Side-chain swaps in a nanobody against a tapeworm thioredoxin fold

The target was a thioredoxin-fold protein from the tapeworm family Taeniidae, with this sequence: MPEILKIISRAQLEHAIKRSYSQPVVILVTTTNCFACCFAESSIKSRAERSPHAYYAILDGSKFPDVVQQFRIEYYPAYLLFRHGKLQKSTSGINAEGVDAFFNSF

The binder was a nanobody of 118 residues, which started as: EVQLVESGGGLVQPGGSLTLSCAASGFTFSTYLMAWYRQAPGKKRELVAGVLNDGSALYMDSVKGRFTISRDNAKNSVYLQMNSLRAEDTAVYYCAASTNRDAEKLYWGQGTLVTVSS

Computed backbone of the complex, before any changes:
């Protein structure tokens, strides 16, 4: 099973985004008291198994308010796709159709 | 306003079964994510199970295979079927509701007590 990094520092976030020069990087952004985020965290392992060429990480948005503002995250959970050091697309919520489309785009 | 009313708690022997119900009002039920949490004496409230708008369910490892969450959008209700109950399942069980747009805020019921004891 692919390892899913839990980002707890700015350095880890920067390293995760930097990996997007060599592979797609998906960051799941969560927040506190968010049971929808628990669903997303539980499901990301099985989604990662189906797309093992990408790098996966989880970030607690409540601990990184500047990142939340920078990427304009308004709804949780949020999936961010990085390529070549840049945020390429995002989706939010747990709607299966929208999340499936996101995971099929890389 | 938002109201969640739990029912179905009680005293049950180990290995027994119990069905909890949560009746919801004051919001468009089909657009909300529903969950059950529990709080044992002296412990923090913890997620037990949740069910999405589309009926997809999530369970914590401690209850997988024993508990089933479901929802009935026509009756504005969510249920927790608890089987193979153990003493460690003793807790006050709370119904909770949230949306994707307001995931930092949970609405809570008053709770229903489940005691598993011989």
């Amino acid at each position: 099973m692919p390892e899913i990094l839990k980002i707890i520092s700015r350095a880890q976030l920067e390293h995760a985004i930097k990996r997007s020069y060599s592979q797609p990087v998906v960051i799941l952004v969560t927040t506190t008291n968010c049971f929808a985020c628990c669903f997303a965290e539980s499901s990301i392992k099985s989604r990662a198994e189906r797309s093992p060429h990408a790098y996966y990480a989880i970030l607690d948005g409540s601990k990184f308010p500047d990142v939340v503002q920078q990427f304009r995250i308004e709804y949780y959970p949020a999936y961010l796709l990085f390529r070549h050091g840049k945020l390429q697309k995002s989706t939010s919520g747990i709607n299966a159709e929208g999340v499936d489309a996101f995971f099929n785009s890389f | 306003e938002v109201q969640l009313v739990e029912s179905g708690g009680g005293l049950v022997q180990p290995g027994g079964s119990l069905t909890l119900s949560c009746a919801a009002s004051g919001f468009t039920f089909s657009t909300y994510l529903m969950a059950w949490y529990r709080q044992a004496p002296g412990k923090k409230r913890e997620l037990v199970a949740g069910v999405l708008n589309d009926g997809s369910a999530l369970y914590m490892d401690s209850v997988k295979g024993r508990f089933t969450i479901s929802r009935d959008n026509a009756k504005n209700s969510v249920y927790l079927q608890m089987n193979s109950l153990r003493a460690e399942d003793t807790a006050v069980y709370y119904c909770a509701a949230s949306t994707n747009r307001d995931a930092e805020k949970l609405y809570w019921g008053q709770g229903t007590l489940v005691t598993v004891s011989s």

The site on the target comprised a loop and helix spanning T31 to F39, a loop from E74 to P77, and the stretch from S92 to I94. Every structure and binding effect described here was computed rather than measured. Residues are numbered sequentially along each chain, not by an antibody scheme. Each mutant was compared with the parent, meaning the best design up to that point.

For L to N at position 33, in the binder's CDR1 loop, binding was predicted to rise. The starting design could not be placed reliably on the target, whereas the mutant settled with its asparagine against target F35. A smaller, polar side chain may have been easier to accommodate there. This mutant became the parent.

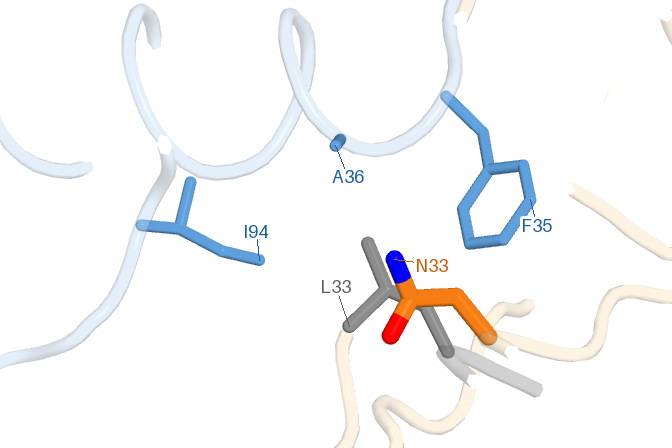
L to N at position 33 is shown near target F35, A36 and I94, with the old side chain gray, the new one orange and target residues blue. The close-ups each come from a single predicted structure, whose polar contacts are dashed; the text follows the consensus of the predictions, so the two can differ.

With L to S at position 58 in CDR2 and E to G at position 104 in CDR3, the modelled interface became far stronger. S58 kept leucine's contact with target F39 but lost C38. E104 had hydrogen-bonded to target T31, while glycine only grazed that loop and Y76. Elsewhere, binder Y37, N100 and D102 gained hydrogen bonds to the backbone of target F35, I94 and Y76, respectively. Removing the glutamate may have let CDR3 settle better, although neither swap was tested alone. Both were carried forward.

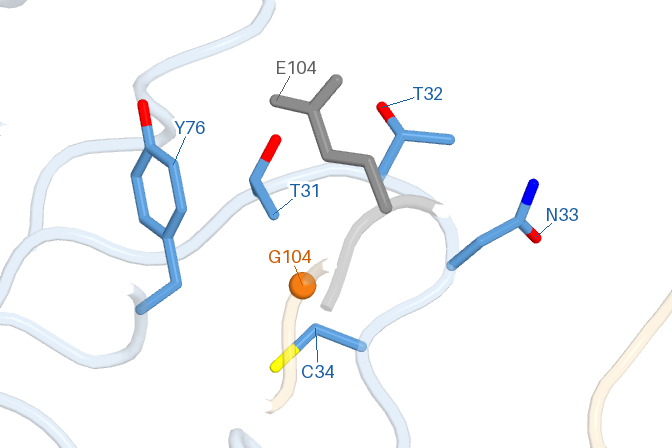
E to G at position 104 is shown near target T31, C34 and Y76.

Predicted affinity decreased sharply with N to Y at position 33 and S to F at position 58. The old residues had rested on target F35 and F39, and the mutant had no dependable placement. The added rings may have crowded this already aromatic surface. The parent was kept.

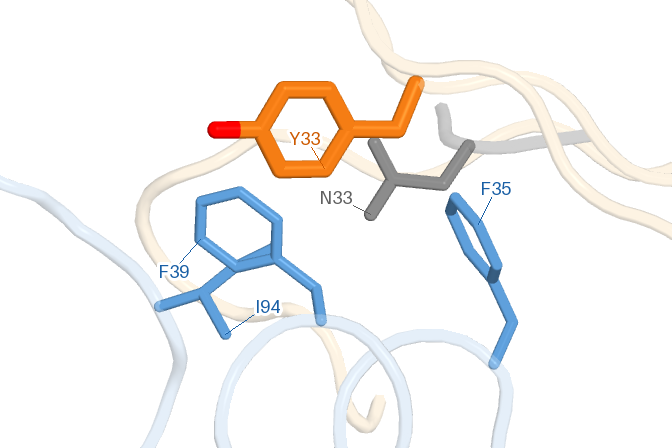
N to Y at position 33 is shown near target F35, F39 and I94.

For L to I at position 52 with S to E at position 98, the computed verdict was strongly detrimental. L52 had lain against target A36, F39 and I94, and S98 against F35. No trustworthy complex emerged, so a poorly fitting branch or a buried charge could only be suspected. Neither swap was retained.

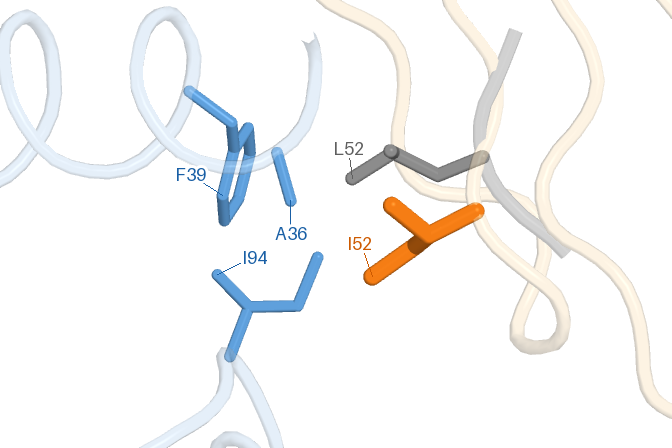
L to I at position 52 is shown near target A36, F39 and I94.

Introduced together, N to L at position 33 and A to T at position 57 impaired predicted binding. Leucine reached target I94 as well as F35, while residue 57 still only brushed F39. Binder Y37 gained a hydrogen bond to the backbone of target N33, but binder S98 lost its contact with F35. The new contacts apparently did not repay that disturbance, and the parent stayed.

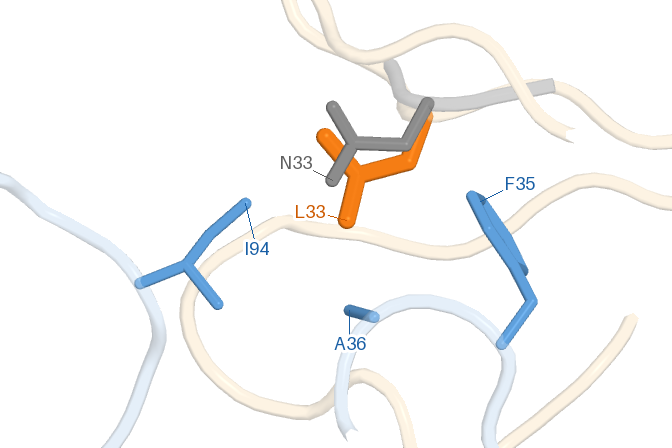
N to L at position 33 is shown near target F35, A36 and I94.

For N to I at position 33 alone, binding was expected to fall steeply. As with leucine, the side chain reached target I94, binder Y37 bonded to target N33, and binder S98 left F35. This time Y37 also lost both its packing and its hydrogen bond with F35. Isoleucine branches close to the backbone and may have disrupted how its neighbors enclosed that ring. The swap was dropped.

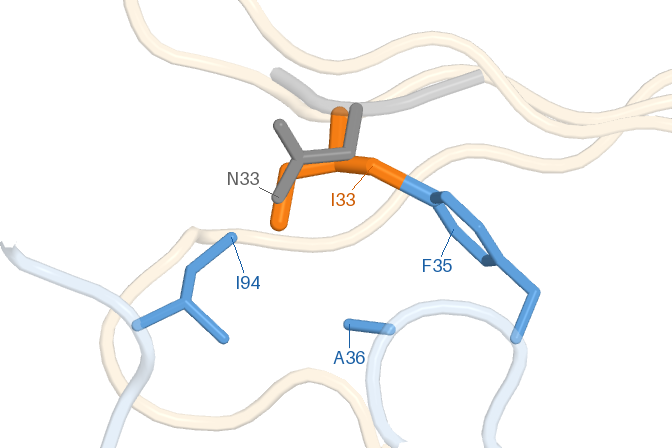
N to I at position 33 is shown near target F35, A36 and I94.

With G to R at position 104, the modelled interface became much weaker. Glycine had skimmed target T31, N33, C34 and Y76, whereas the arginine mutant could not be positioned with confidence. Taken with the earlier glutamate, this suggested little room for a long side chain of either charge. Glycine remained.

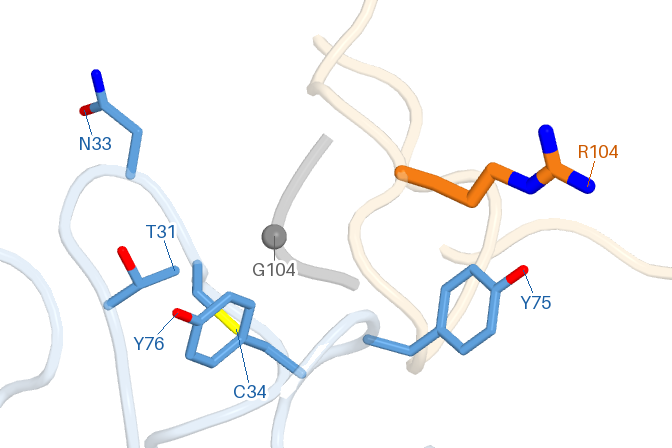
G to R at position 104, laid onto the parent's pose, is shown near target T31, N33, C34 and Y76.

Predicted affinity increased with A to I at position 57 and S to L at position 58. Residue 57 stayed at the fringe of target F39, while L58, the starting residue, covered C38 as well as F39. Broader hydrophobic packing on the helix was a plausible cause, though the swaps were not separated. The result also suggested that glycine, more than serine, had driven the earlier paired gain. This mutant became the parent.

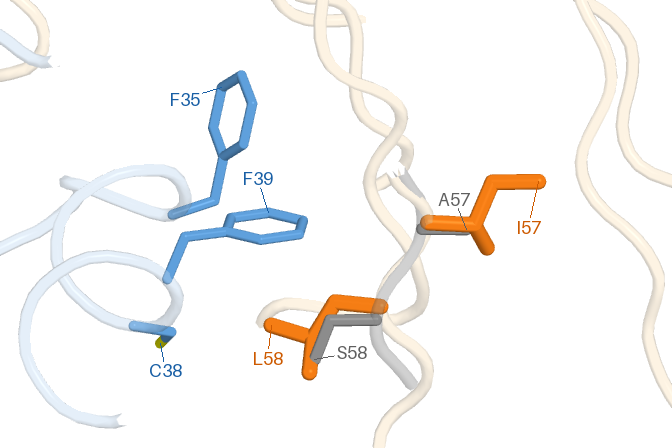
A to I at position 57 and S to L at position 58 are shown near target F35, C38 and F39.

For S to Y at position 98 with R to Y at position 101, the computed effect was highly unfavorable. S98 had touched target F35 and R101 had leaned on Y75, but the mutant found no reliable binding arrangement. Tyrosine may have been too large for the serine's space. The parent was unchanged.

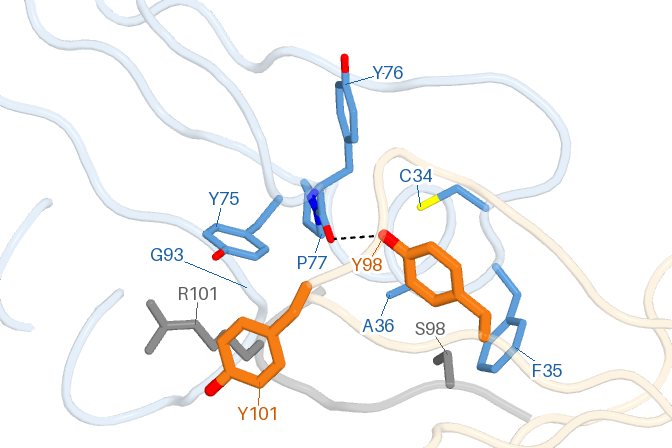
S to Y at position 98 and R to Y at position 101 are shown near target F35, Y75 and Y76.

Introducing R to K at position 101 and A to E at position 103 greatly impaired predicted binding. Lysine still met target Y75, but E103 lay against A36 and lacked alanine's backbone hydrogen bond to Y76. Binder L52 gained contact with F35, while N100 lost its hold on I94 and W108 left target N33. These scattered losses suggested that CDR3 had shifted, and both swaps were discarded.

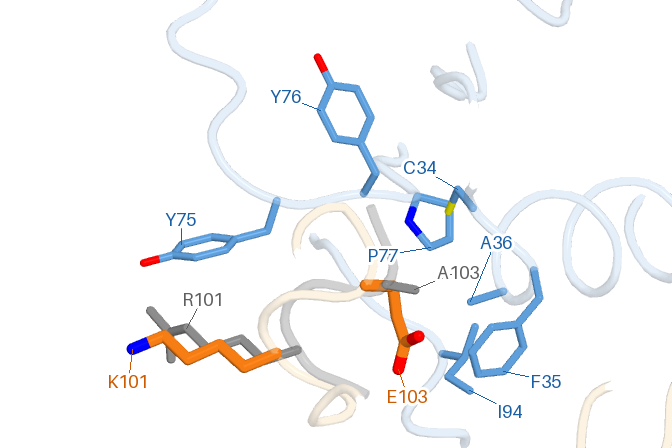
R to K at position 101 and A to E at position 103 are shown near target A36, Y75 and Y76.

For L to N at position 52, binding was expected to drop markedly. Leucine had bridged target F39 and I94, while asparagine reached only F39. Binder G104 gained a backbone hydrogen bond with Y76, but W108 lost contact with target N33. A polar amide seemed a poor substitute between hydrophobic side chains, and leucine stayed.

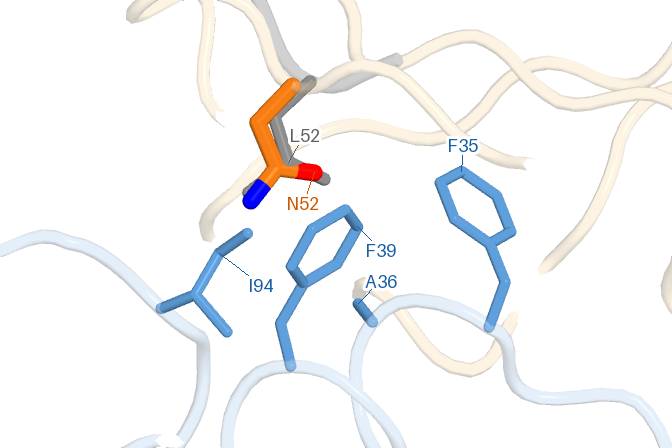
L to N at position 52 is shown near target F39 and I94.

With I to T at position 57 and N to V at position 100, the modelled interface became far weaker. Residue 57 hardly met target F39 in either form. N100 had packed against target I94 and shared a backbone hydrogen bond with it, whereas valine merely grazed G93 and I94. Valine has the same backbone groups, so the lost bond probably reflected a change in loop position. Neither swap was kept.

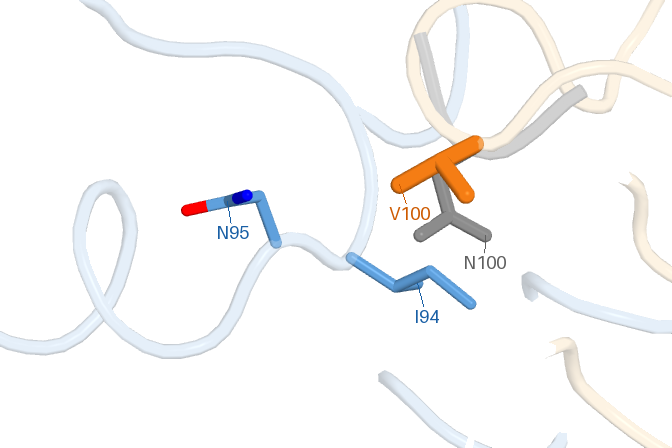
N to V at position 100 is shown near target I94 and N95.

Predicted affinity decreased greatly with L to G at position 58 and D to N at position 102. Glycine gave up target C38 and scarcely reached F39. N102 preserved aspartate's packing on target Y75 and its hydrogen bond to the Y76 backbone. Lost helix packing was the visible cost, although removing the charge may also have mattered, and a new contact between binder L52 and F35 did not compensate. The parent stood.

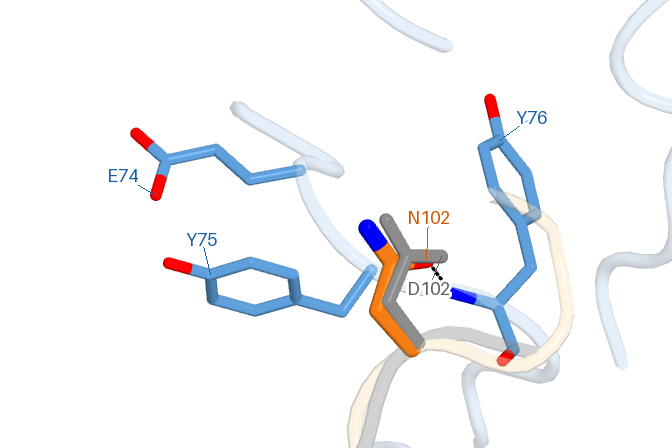
D to N at position 102 is shown near target E74, Y75 and Y76.

For L to W at position 52 with A to M at position 103, the computed verdict was severely detrimental. L52 had fitted against target F39 and I94, and A103 had paired with the Y76 backbone. The mutant's placement was uncertain, perhaps because one or both larger side chains obstructed a close approach. It was set aside.

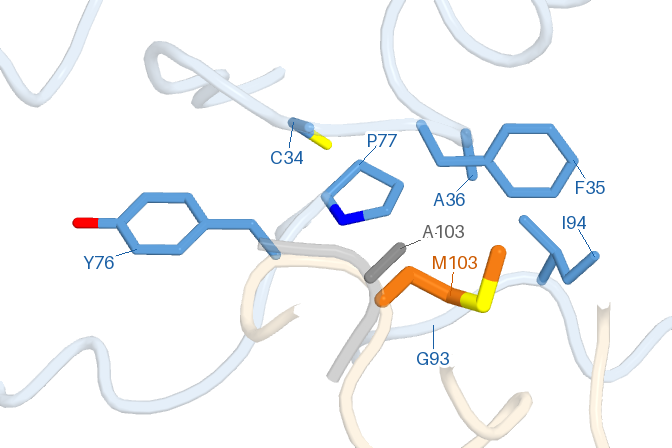
A to M at position 103 is shown near target C34, Y76 and P77.

Introduced together, M to Y at position 34 and A to Y at position 35 strongly impaired predicted binding. Binder A35 had sat against target F35, which binder M34 only brushed. No convincing complex formed, possibly because a tyrosine filled the space that the target's ring needed. The parent was retained.

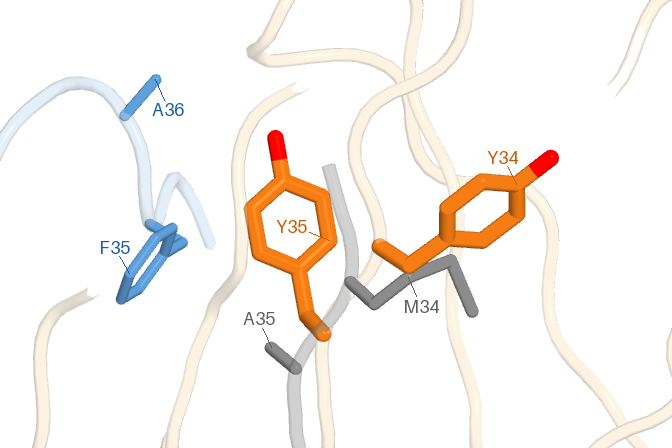
M to Y at position 34 and A to Y at position 35 are shown near target F35 and A36.

For S to G at position 98 with G to S at position 104, binding was predicted to fall sharply. S98 had touched target F35 and G104 had skirted T31 to C34 and Y76, but neither replacement kept a consistent contact. Binder Y37 and A103 lost their hydrogen bonds to F35 and Y76, and W108 left target N33. Even these small swaps apparently unsettled the wider interface, and they were not adopted.

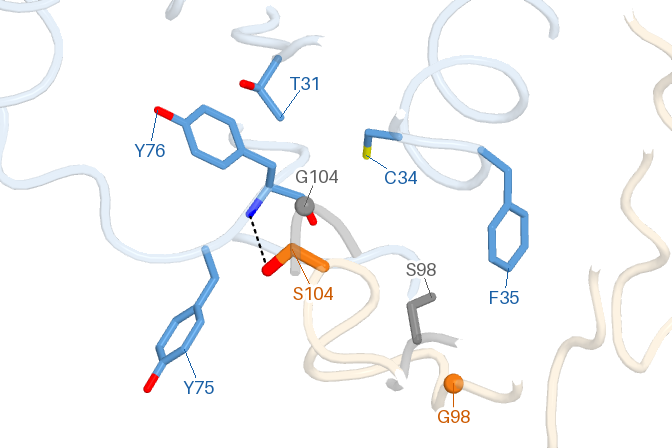
S to G at position 98 and G to S at position 104 are shown near target T31, F35 and Y76.

The best design overall differed from the start by L to N at position 33, A to I at position 57 and E to G at position 104. It was predicted to bind far better than the start, with moderate confidence in the modelled interface. Its sequence was: EVQLVESGGGLVQPGGSLTLSCAASGFTFSTYNMAWYRQAPGKKRELVAGVLNDGSILYMDSVKGRFTISRDNAKNSVYLQMNSLRAEDTAVYYCAASTNRDAGKLYWGQGTLVTVSS

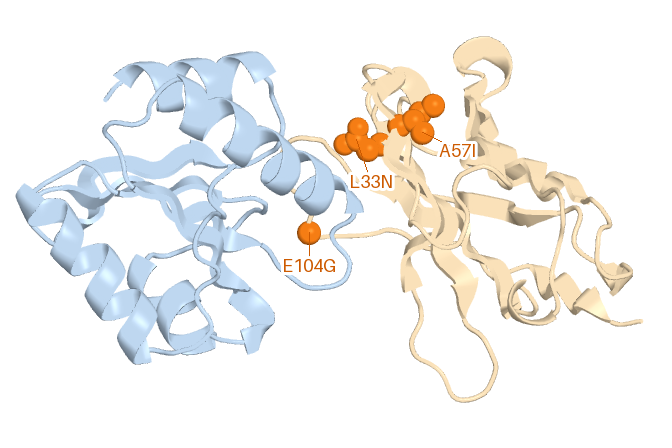
The whole final complex is shown with the target pale blue, the binder pale orange and the side chains that differ from the start as orange spheres.

The predictions favored a binder that enclosed target F35 with compact residues at N33, A35 and S98, supported by Y37, L47 and L106, with W108 resting on the target's N33 nearby. They favored leucine at binder position 52 to bridge target F39 and I94, and at position 58, alongside I57, to cover C38 and F39. In CDR3, the preferred arrangement had N100 bonded to the backbone of target I94, D102 and A103 bonded to that of Y76, R101 against Y75, and glycine at position 104.

The clearest things to avoid, from single swaps, were isoleucine at binder position 33, asparagine at 52 and arginine at 104. Paired swaps also argued against adding aromatic bulk around target F35, enlarging binder A103, or disturbing the backbone hydrogen bonds that held CDR3 against the target.